# Nanobody variants against a YCII-related domain-containing protein

The target is a YCII-related domain-containing protein from Mucilaginibacter.

Target sequence: MIHASAYKDPHHVMLFFEEITNAANHQQCLTDRVGYYEELKSNGKVVISGNFWNQDKNFVIVSVSNDDELLHIIENDPAIKQNVLELVKAMPF

Starting nanobody, numbered sequentially along the chain: QLQLVESGGGLVQAGGSMRLSCAASRNIALFLVGWHRQAPGKQRELVAKILLKTTNYADSVKGRFTISRDNTKNTVYLQMNSLKVEDTAVYYCAATDVFDDAEYWGQGTQVTVSS

All structures and binding effects described here are computed, not measured.

## 1. L52→I

L52→I is likely, relative to the starting design, highly beneficial for binding the target. In CDR2, leucine lies against the target's helical residues L71, I74 and I80. Isoleucine keeps L71 and I74 and trades I80 for E75, while binder L30 gains contact with target D67. Both side chains are hydrophobic and equal in size, so the gain probably comes from shape, with branching nearer the backbone suiting this surface. This mutant becomes the reference, the design on which further substitutions are made.

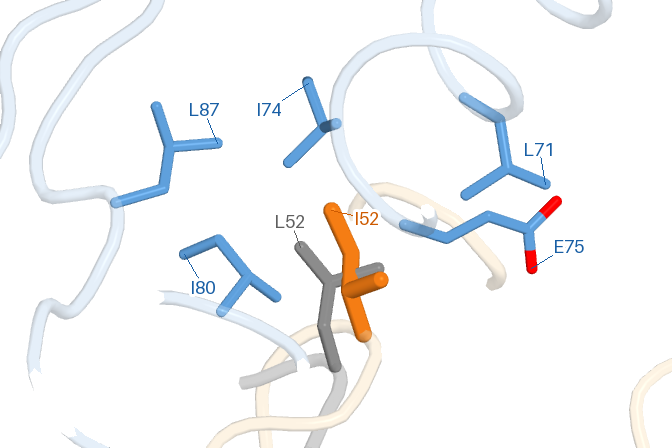
L52→I among target L71, I74, E75, I80 and L87, with the old side chain gray, the new one orange and target residues blue. These views use one predicted model apiece and draw its polar contacts as dashes; some don't hold up in repeat predictions, and the text doesn't count them.

## 2. L51→W and V98→E

The predicted verdict on L51→W with V98→E is greatly reduced binding. In the reference, L51 in CDR2 and V98 in CDR3 both touch target L87, and V98 forms a backbone-to-backbone hydrogen bond with target A90. The mutant cannot be placed reliably on the target. A bulky ring or a charge beside L87 could each be disruptive, and neither is kept.

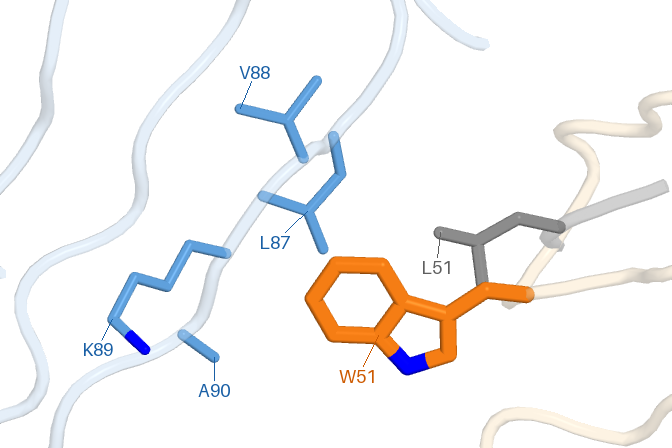
L51→W beside target L87, V88, K89 and A90.

## 3. D97→T

The D97→T variant shows poorer predicted binding. D97 in CDR3 rests against target H3 and hydrogen-bonds to it, whereas threonine makes no lasting contact. Binder F99 also loses its contact with H3 and its backbone hydrogen bond to target K89, and binder D101 loses its salt bridge to K89. Although binder V98 gains packing with target A90, the losses suggest that aspartate helps position the whole loop. D97 stays.

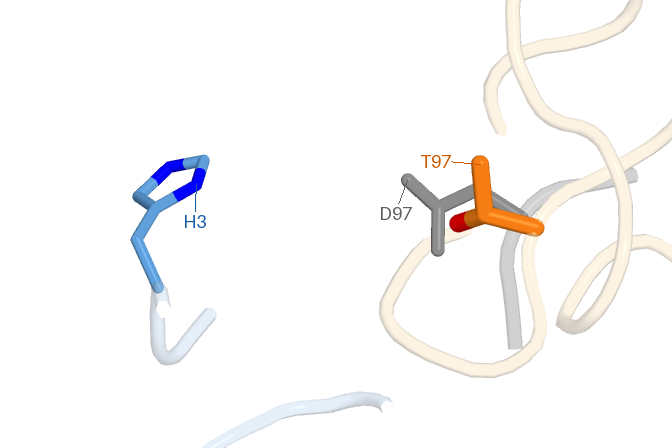
D97→T next to target H3.

## 4. N56→Y and V98→Y

With N56→Y and V98→Y, engagement with the target likely fades sharply. In the reference, binder N56 hydrogen-bonds to target E86, and V98 sits along the target strand at L87 and A90. No dependable binding geometry emerges for the mutant. The tyrosines may be too large to fit beside the strand, though their effects cannot be separated. The reference stands.

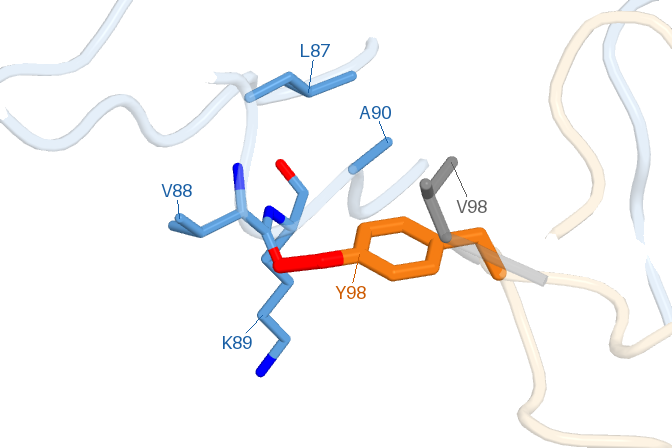
V98→Y alongside target L87, V88, K89 and A90.

## 5. A29→Y

The A29→Y change is predicted to hurt binding. Alanine and tyrosine at this CDR1 position both touch target L71, so the ring brings no new partner. Meanwhile, binder L30 loses contact with target D67, and binder D97 no longer rests against target H3. The added bulk may displace nearby parts of the interface, and alanine is retained.

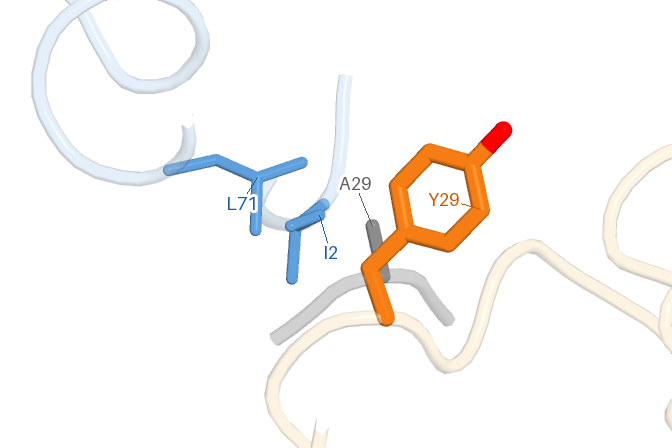
A29→Y near target I2 and L71.

## 6. L30→V and L51→F

L30→V with L51→F is likely, relative to the reference, highly detrimental to binding. Binder L30 normally meets target D67 and L71, and binder L51 meets target L87. The mutant's placement is too uncertain to reveal contacts. Valine may fall short of the helix, or phenylalanine may crowd the strand. Neither is carried forward.

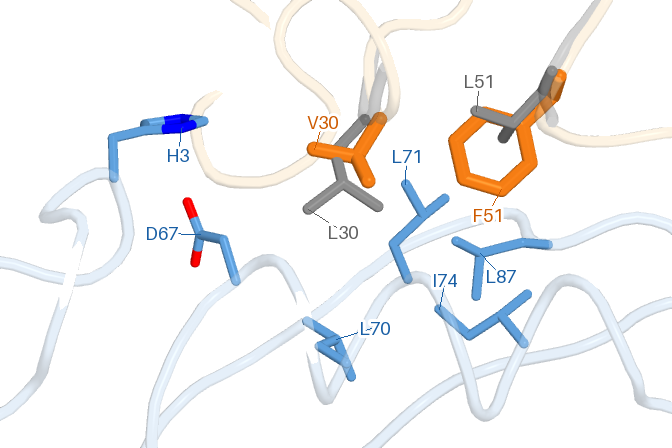
L30→V and L51→F overlaid on the reference pose, with target D67, L70, L71, I74 and L87.

## 7. L51→V and D100→T

The computed verdict on L51→V with D100→T is improved binding. Valine preserves the contact with target L87, and neighbouring binder I52 now also reaches target I80 and L87. In CDR3, D100 only grazes target K89, whereas T100 lies against target M1. A smaller residue at 51 may let CDR2 settle closer, but the new threonine contact or the removal of a charge could also contribute. Both substitutions enter the new reference.

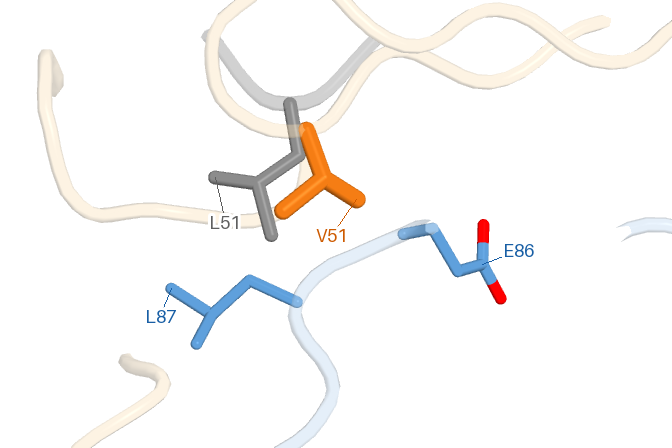
L51→V beside target E86 and L87.

## 8. K53→I and T54→I

The variant with K53→I and T54→I shows much poorer predicted binding. In the reference, K53 leans on target E75, while T54 contacts target I20 and E86 and hydrogen-bonds to the backbone of target L85. The mutant has no trustworthy modelled position. Isoleucine lacks threonine's hydroxyl, which is a plausible cause, although losing the positive charge near E75 may matter too. Both substitutions are dropped.

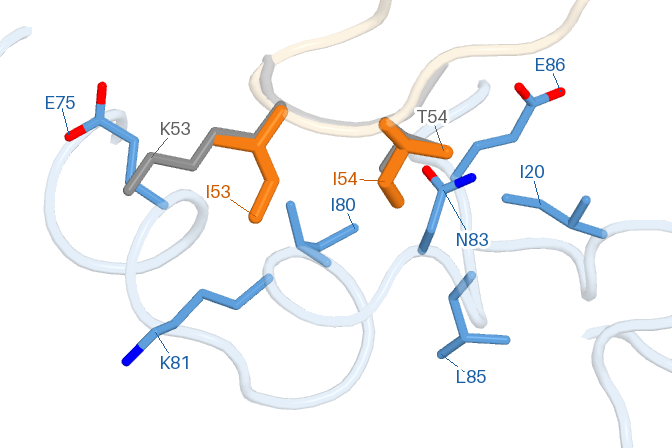
K53→I and T54→I laid onto the reference pose, with target I20, E75, L85 and E86.

## 9. N56→Y and V98→D

Engagement with the target likely falls steeply for the mutant carrying N56→Y and V98→D. In the current reference, N56 only brushes target I20, and V98 keeps its backbone bond to target A90. Where the mutant would sit is unclear. Aspartate is charged and poorly suited to strand-like pairing, so it may disturb that bond. However, N56→Y is also present in mutant 4 and could contribute to both losses. The reference is unchanged.

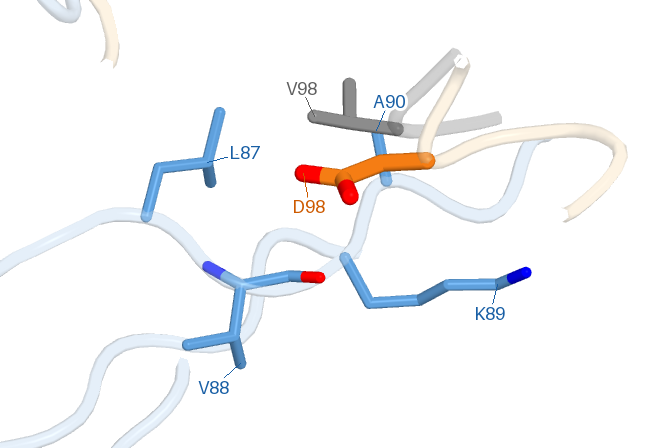
V98→D superimposed on the reference pose, beside target L87, V88, K89 and A90.

## 10. T54→N and D101→Y

Together, T54→N and D101→Y are expected to hurt binding. Asparagine still touches target I20 and E86, but its hydrogen bonds go to target N83 and the I80 backbone instead of the L85 backbone. Tyrosine replaces the salt bridge to target K89 with packing against that lysine and a hydrogen bond to the backbone of target V88.

Elsewhere, binder I52 loses target L71, and binder T55 and F99 lose their backbone bonds to target N83 and K89, respectively. The new bonds apparently do not repay these losses, and the pair is set aside.

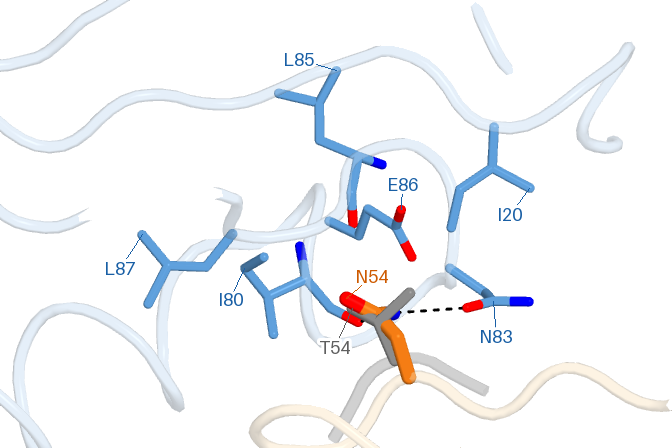
T54→N among target I20, I80, N83, L85 and E86.

## 11. T55→Q

T55→Q is likely, relative to the reference, about neutral for binding. Both residues hydrogen-bond to target N83 through their own backbone, which probably explains why the side chain can change at little cost. With no clear gain, the reference keeps T55.

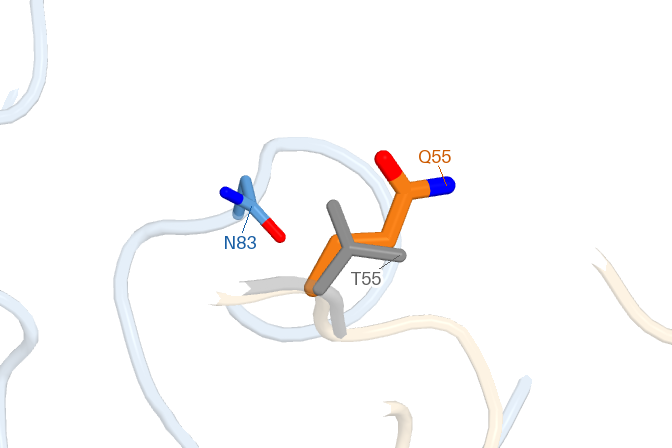
T55→Q next to target N83.

## 12. T54→V and T55→L

The predicted verdict on T54→V with T55→L is much reduced binding. Valine keeps target E86 and exchanges target I20 for I80, but loses the hydrogen bond to the target's L85 backbone. L55 only skims target N83, without the former backbone bond. Added packing of binder V98 with target L87 and binder D101 with target K89 does not compensate.

Valine resembles threonine with a methyl in place of the hydroxyl, so the result suggests that the hydroxyl matters, although L55 may share the blame. Neither substitution is kept.

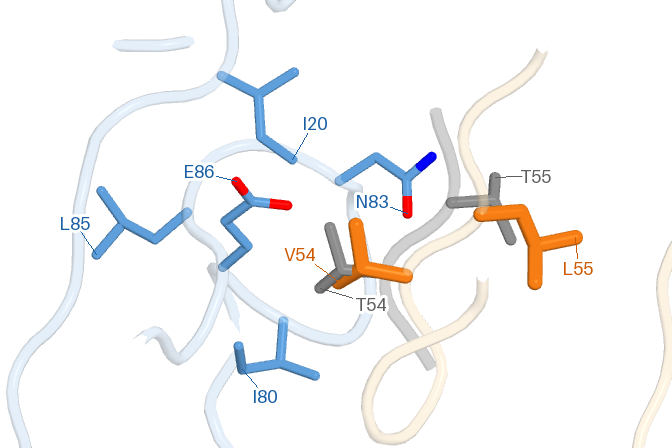
T54→V and T55→L with target I20, I80, N83, L85 and E86.

## 13. V51→E and D101→Y

The variant combining V51→E and D101→Y shows far poorer computed binding. It alters the residues that contact target L87 and form the salt bridge to target K89, and yields no reliable complex. D101→Y also appears in the milder loss of mutant 10, which casts suspicion on E51 without isolating it. Glutamate would put a negative charge beside the target's hydrophobic L87 and acidic E86. The reference stands.

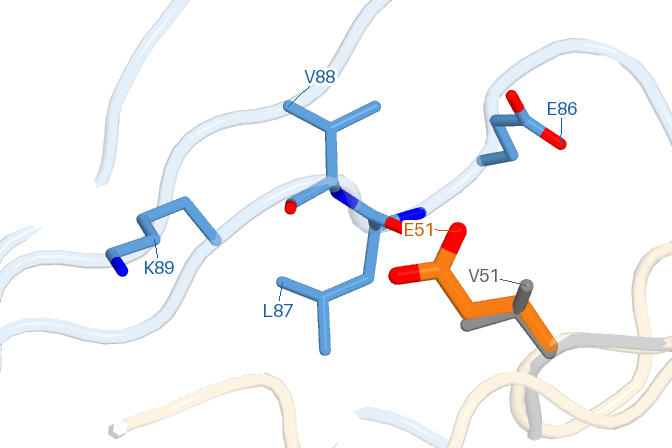
V51→E overlaid on the reference pose, near target E86, L87, V88 and K89.

## 14. L30→N and V51→H

With L30→N and V51→H, engagement with the target likely weakens greatly. In the reference, L30 touches target D67 and V51 touches target L87. The mutant's orientation is unresolved, so its contacts offer no explanation. Both substitutions bring polar groups toward largely hydrophobic surfaces, and histidine adds bulk where other rings have also accompanied losses. Both are discarded.

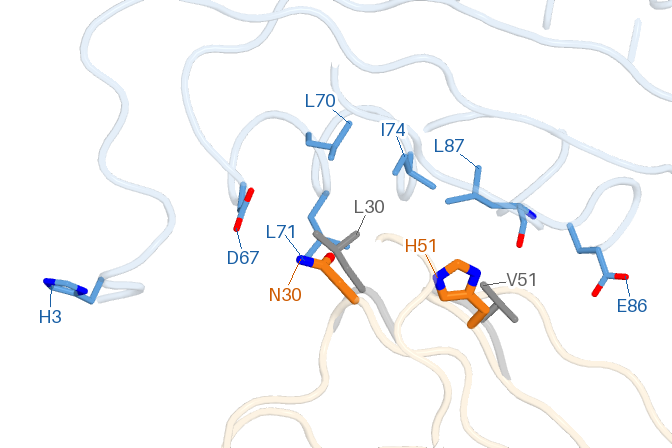
L30→N and V51→H with target D67, L70, L71, E86 and L87.

## 15. I52→L and F99→V

The combination of I52→L and F99→V is predicted to hurt binding severely. Leucine retains target I74 and L87 but gives up L71, E75 and I80. Valine keeps the backbone bond to target K89 and the contact with P92, but misses M1, L70 and A90, which phenylalanine reaches. Binder L30 and V51 also lose target D67 and L87, respectively.

Mutant 1 already favors isoleucine over leucine at 52, so the separate cost of removing the ring is uncertain. I52 and F99 remain.

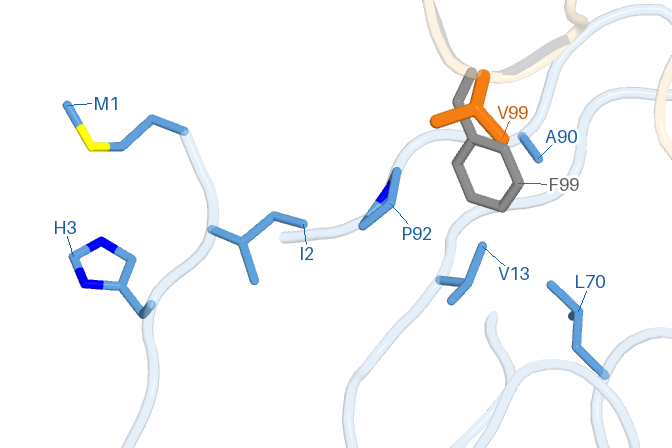
F99→V among target M1, H3, L70, A90 and P92.

## 16. V98→W and F99→Y

V98→W with F99→Y is likely, relative to the reference, strongly detrimental to binding. Tryptophan spreads over target L87, V88 and K89 but loses the backbone pairing with A90. Tyrosine keeps target L70 and P92, reaches H3 and Y7, and hydrogen-bonds to Y7, while giving up M1, A90 and the backbone bond to K89. Binder I52 also loses target L87. New side-chain contacts seem a poor exchange for the backbone bonds between CDR3 and the target strand, and the mutant is not adopted.

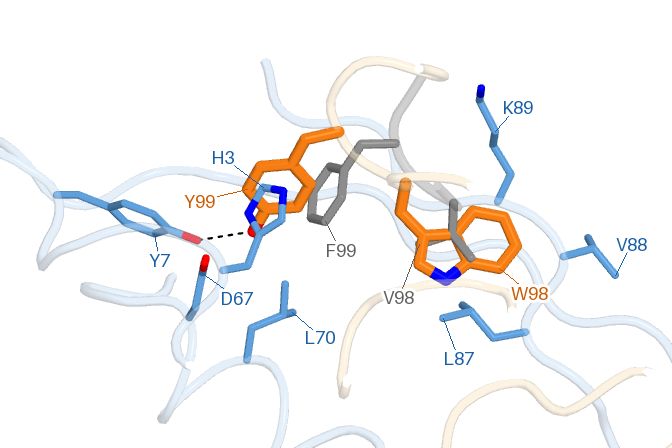
V98→W and F99→Y with target H3, Y7, L70, L87, V88 and K89.

## 17. K53→T

The modelled verdict on K53→T is essentially unchanged binding. Lysine's contact with target E75 gives way to a hydrogen bond from threonine to the backbone of target I80, apparently an even trade. The positive charge therefore seems dispensable, which hints that T54→I is the more damaging part of mutant 8. The reference keeps K53.

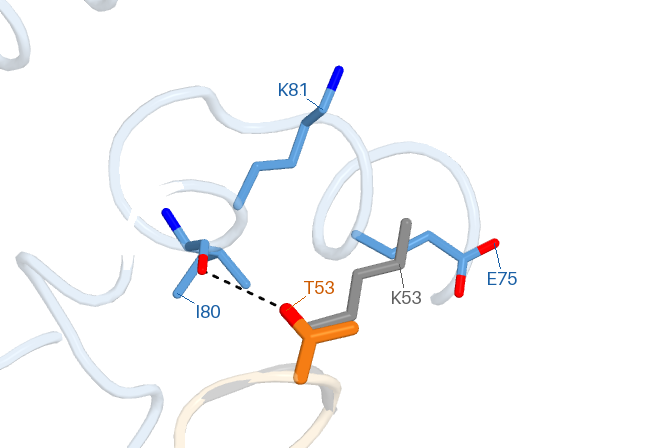
K53→T near target E75, I80 and K81.

## 18. L30→F and T54→S

The variant with L30→F and T54→S shows better predicted binding. Where leucine touches only target D67, phenylalanine also covers L70 and L71. Serine loses target I20 but preserves the E86 contact and the hydrogen bond to the L85 backbone. Binder T55 gains a further hydrogen bond to target N83, and binder D101 adds packing with target K89, while binder A29 loses target L71.

The ring may fill the helical surface more fully while serine supplies the hydroxyl, but neither is tested alone. Both are carried forward.

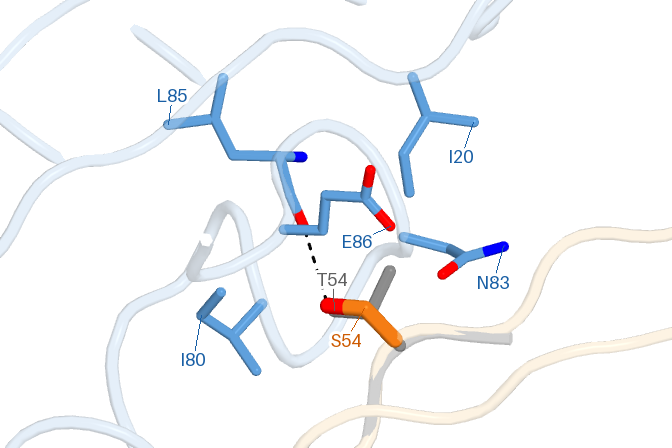
T54→S among target I20, I80, N83, L85 and E86.

## What the target wants from a binder

Mutant 18 is the best design overall and is predicted to bind far better than the start. It carries L30→F, L51→V, L52→I, T54→S and D100→T, and its interface is modelled with confidence.

Final sequence: QLQLVESGGGLVQAGGSMRLSCAASRNIAFFLVGWHRQAPGKQRELVAKIVIKSTNYADSVKGRFTISRDNTKNTVYLQMNSLKVEDTAVYYCAATDVFTDAEYWGQGTQVTVSS

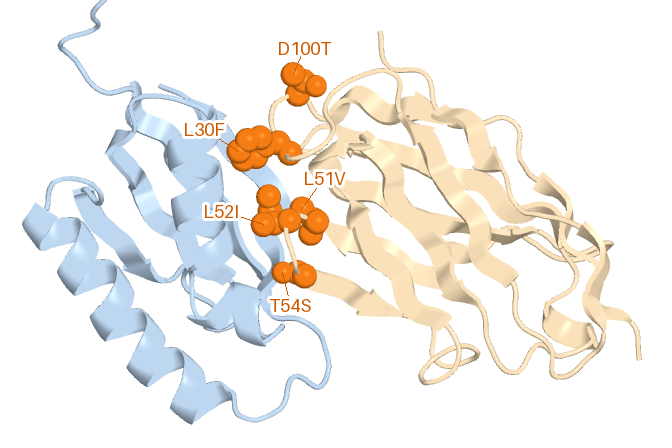
The final complex, with the target pale blue, the binder pale orange and side chains that differ from the start as orange spheres.

Against the target's helical face at L70, L71 and I74, the predictions favor well-fitted hydrophobic side chains. Isoleucine at binder position 52 has the clearest support, and phenylalanine at 30 belongs to a favorable pair. Alanine is preferred to tyrosine at 29. Opposite target L87, position 51 does best with a compact aliphatic residue such as valine.

Along the target's stretch from N83 to P92, the predictions favor preserving the polar anchors. These are a serine or threonine at binder 54 for the L85 backbone, backbone bonds from binder 55, 98 and 99 to N83, A90 and K89, and salt bridges from binder K49 to E86 and binder D101 to K89. CDR3 does best retaining D97, a small V98 and F99 against target A90 and P92. Binder positions 53 and 55 have some latitude, accepting threonine and glutamine, respectively.

The predictions disfavor rings or acidic residues at binder 51 and 98, loss of the hydroxyl at 54, and side-chain contacts gained at the expense of backbone bonds. These cautions rest on paired substitutions, so each is a recurring pattern whose individual cost remains uncertain.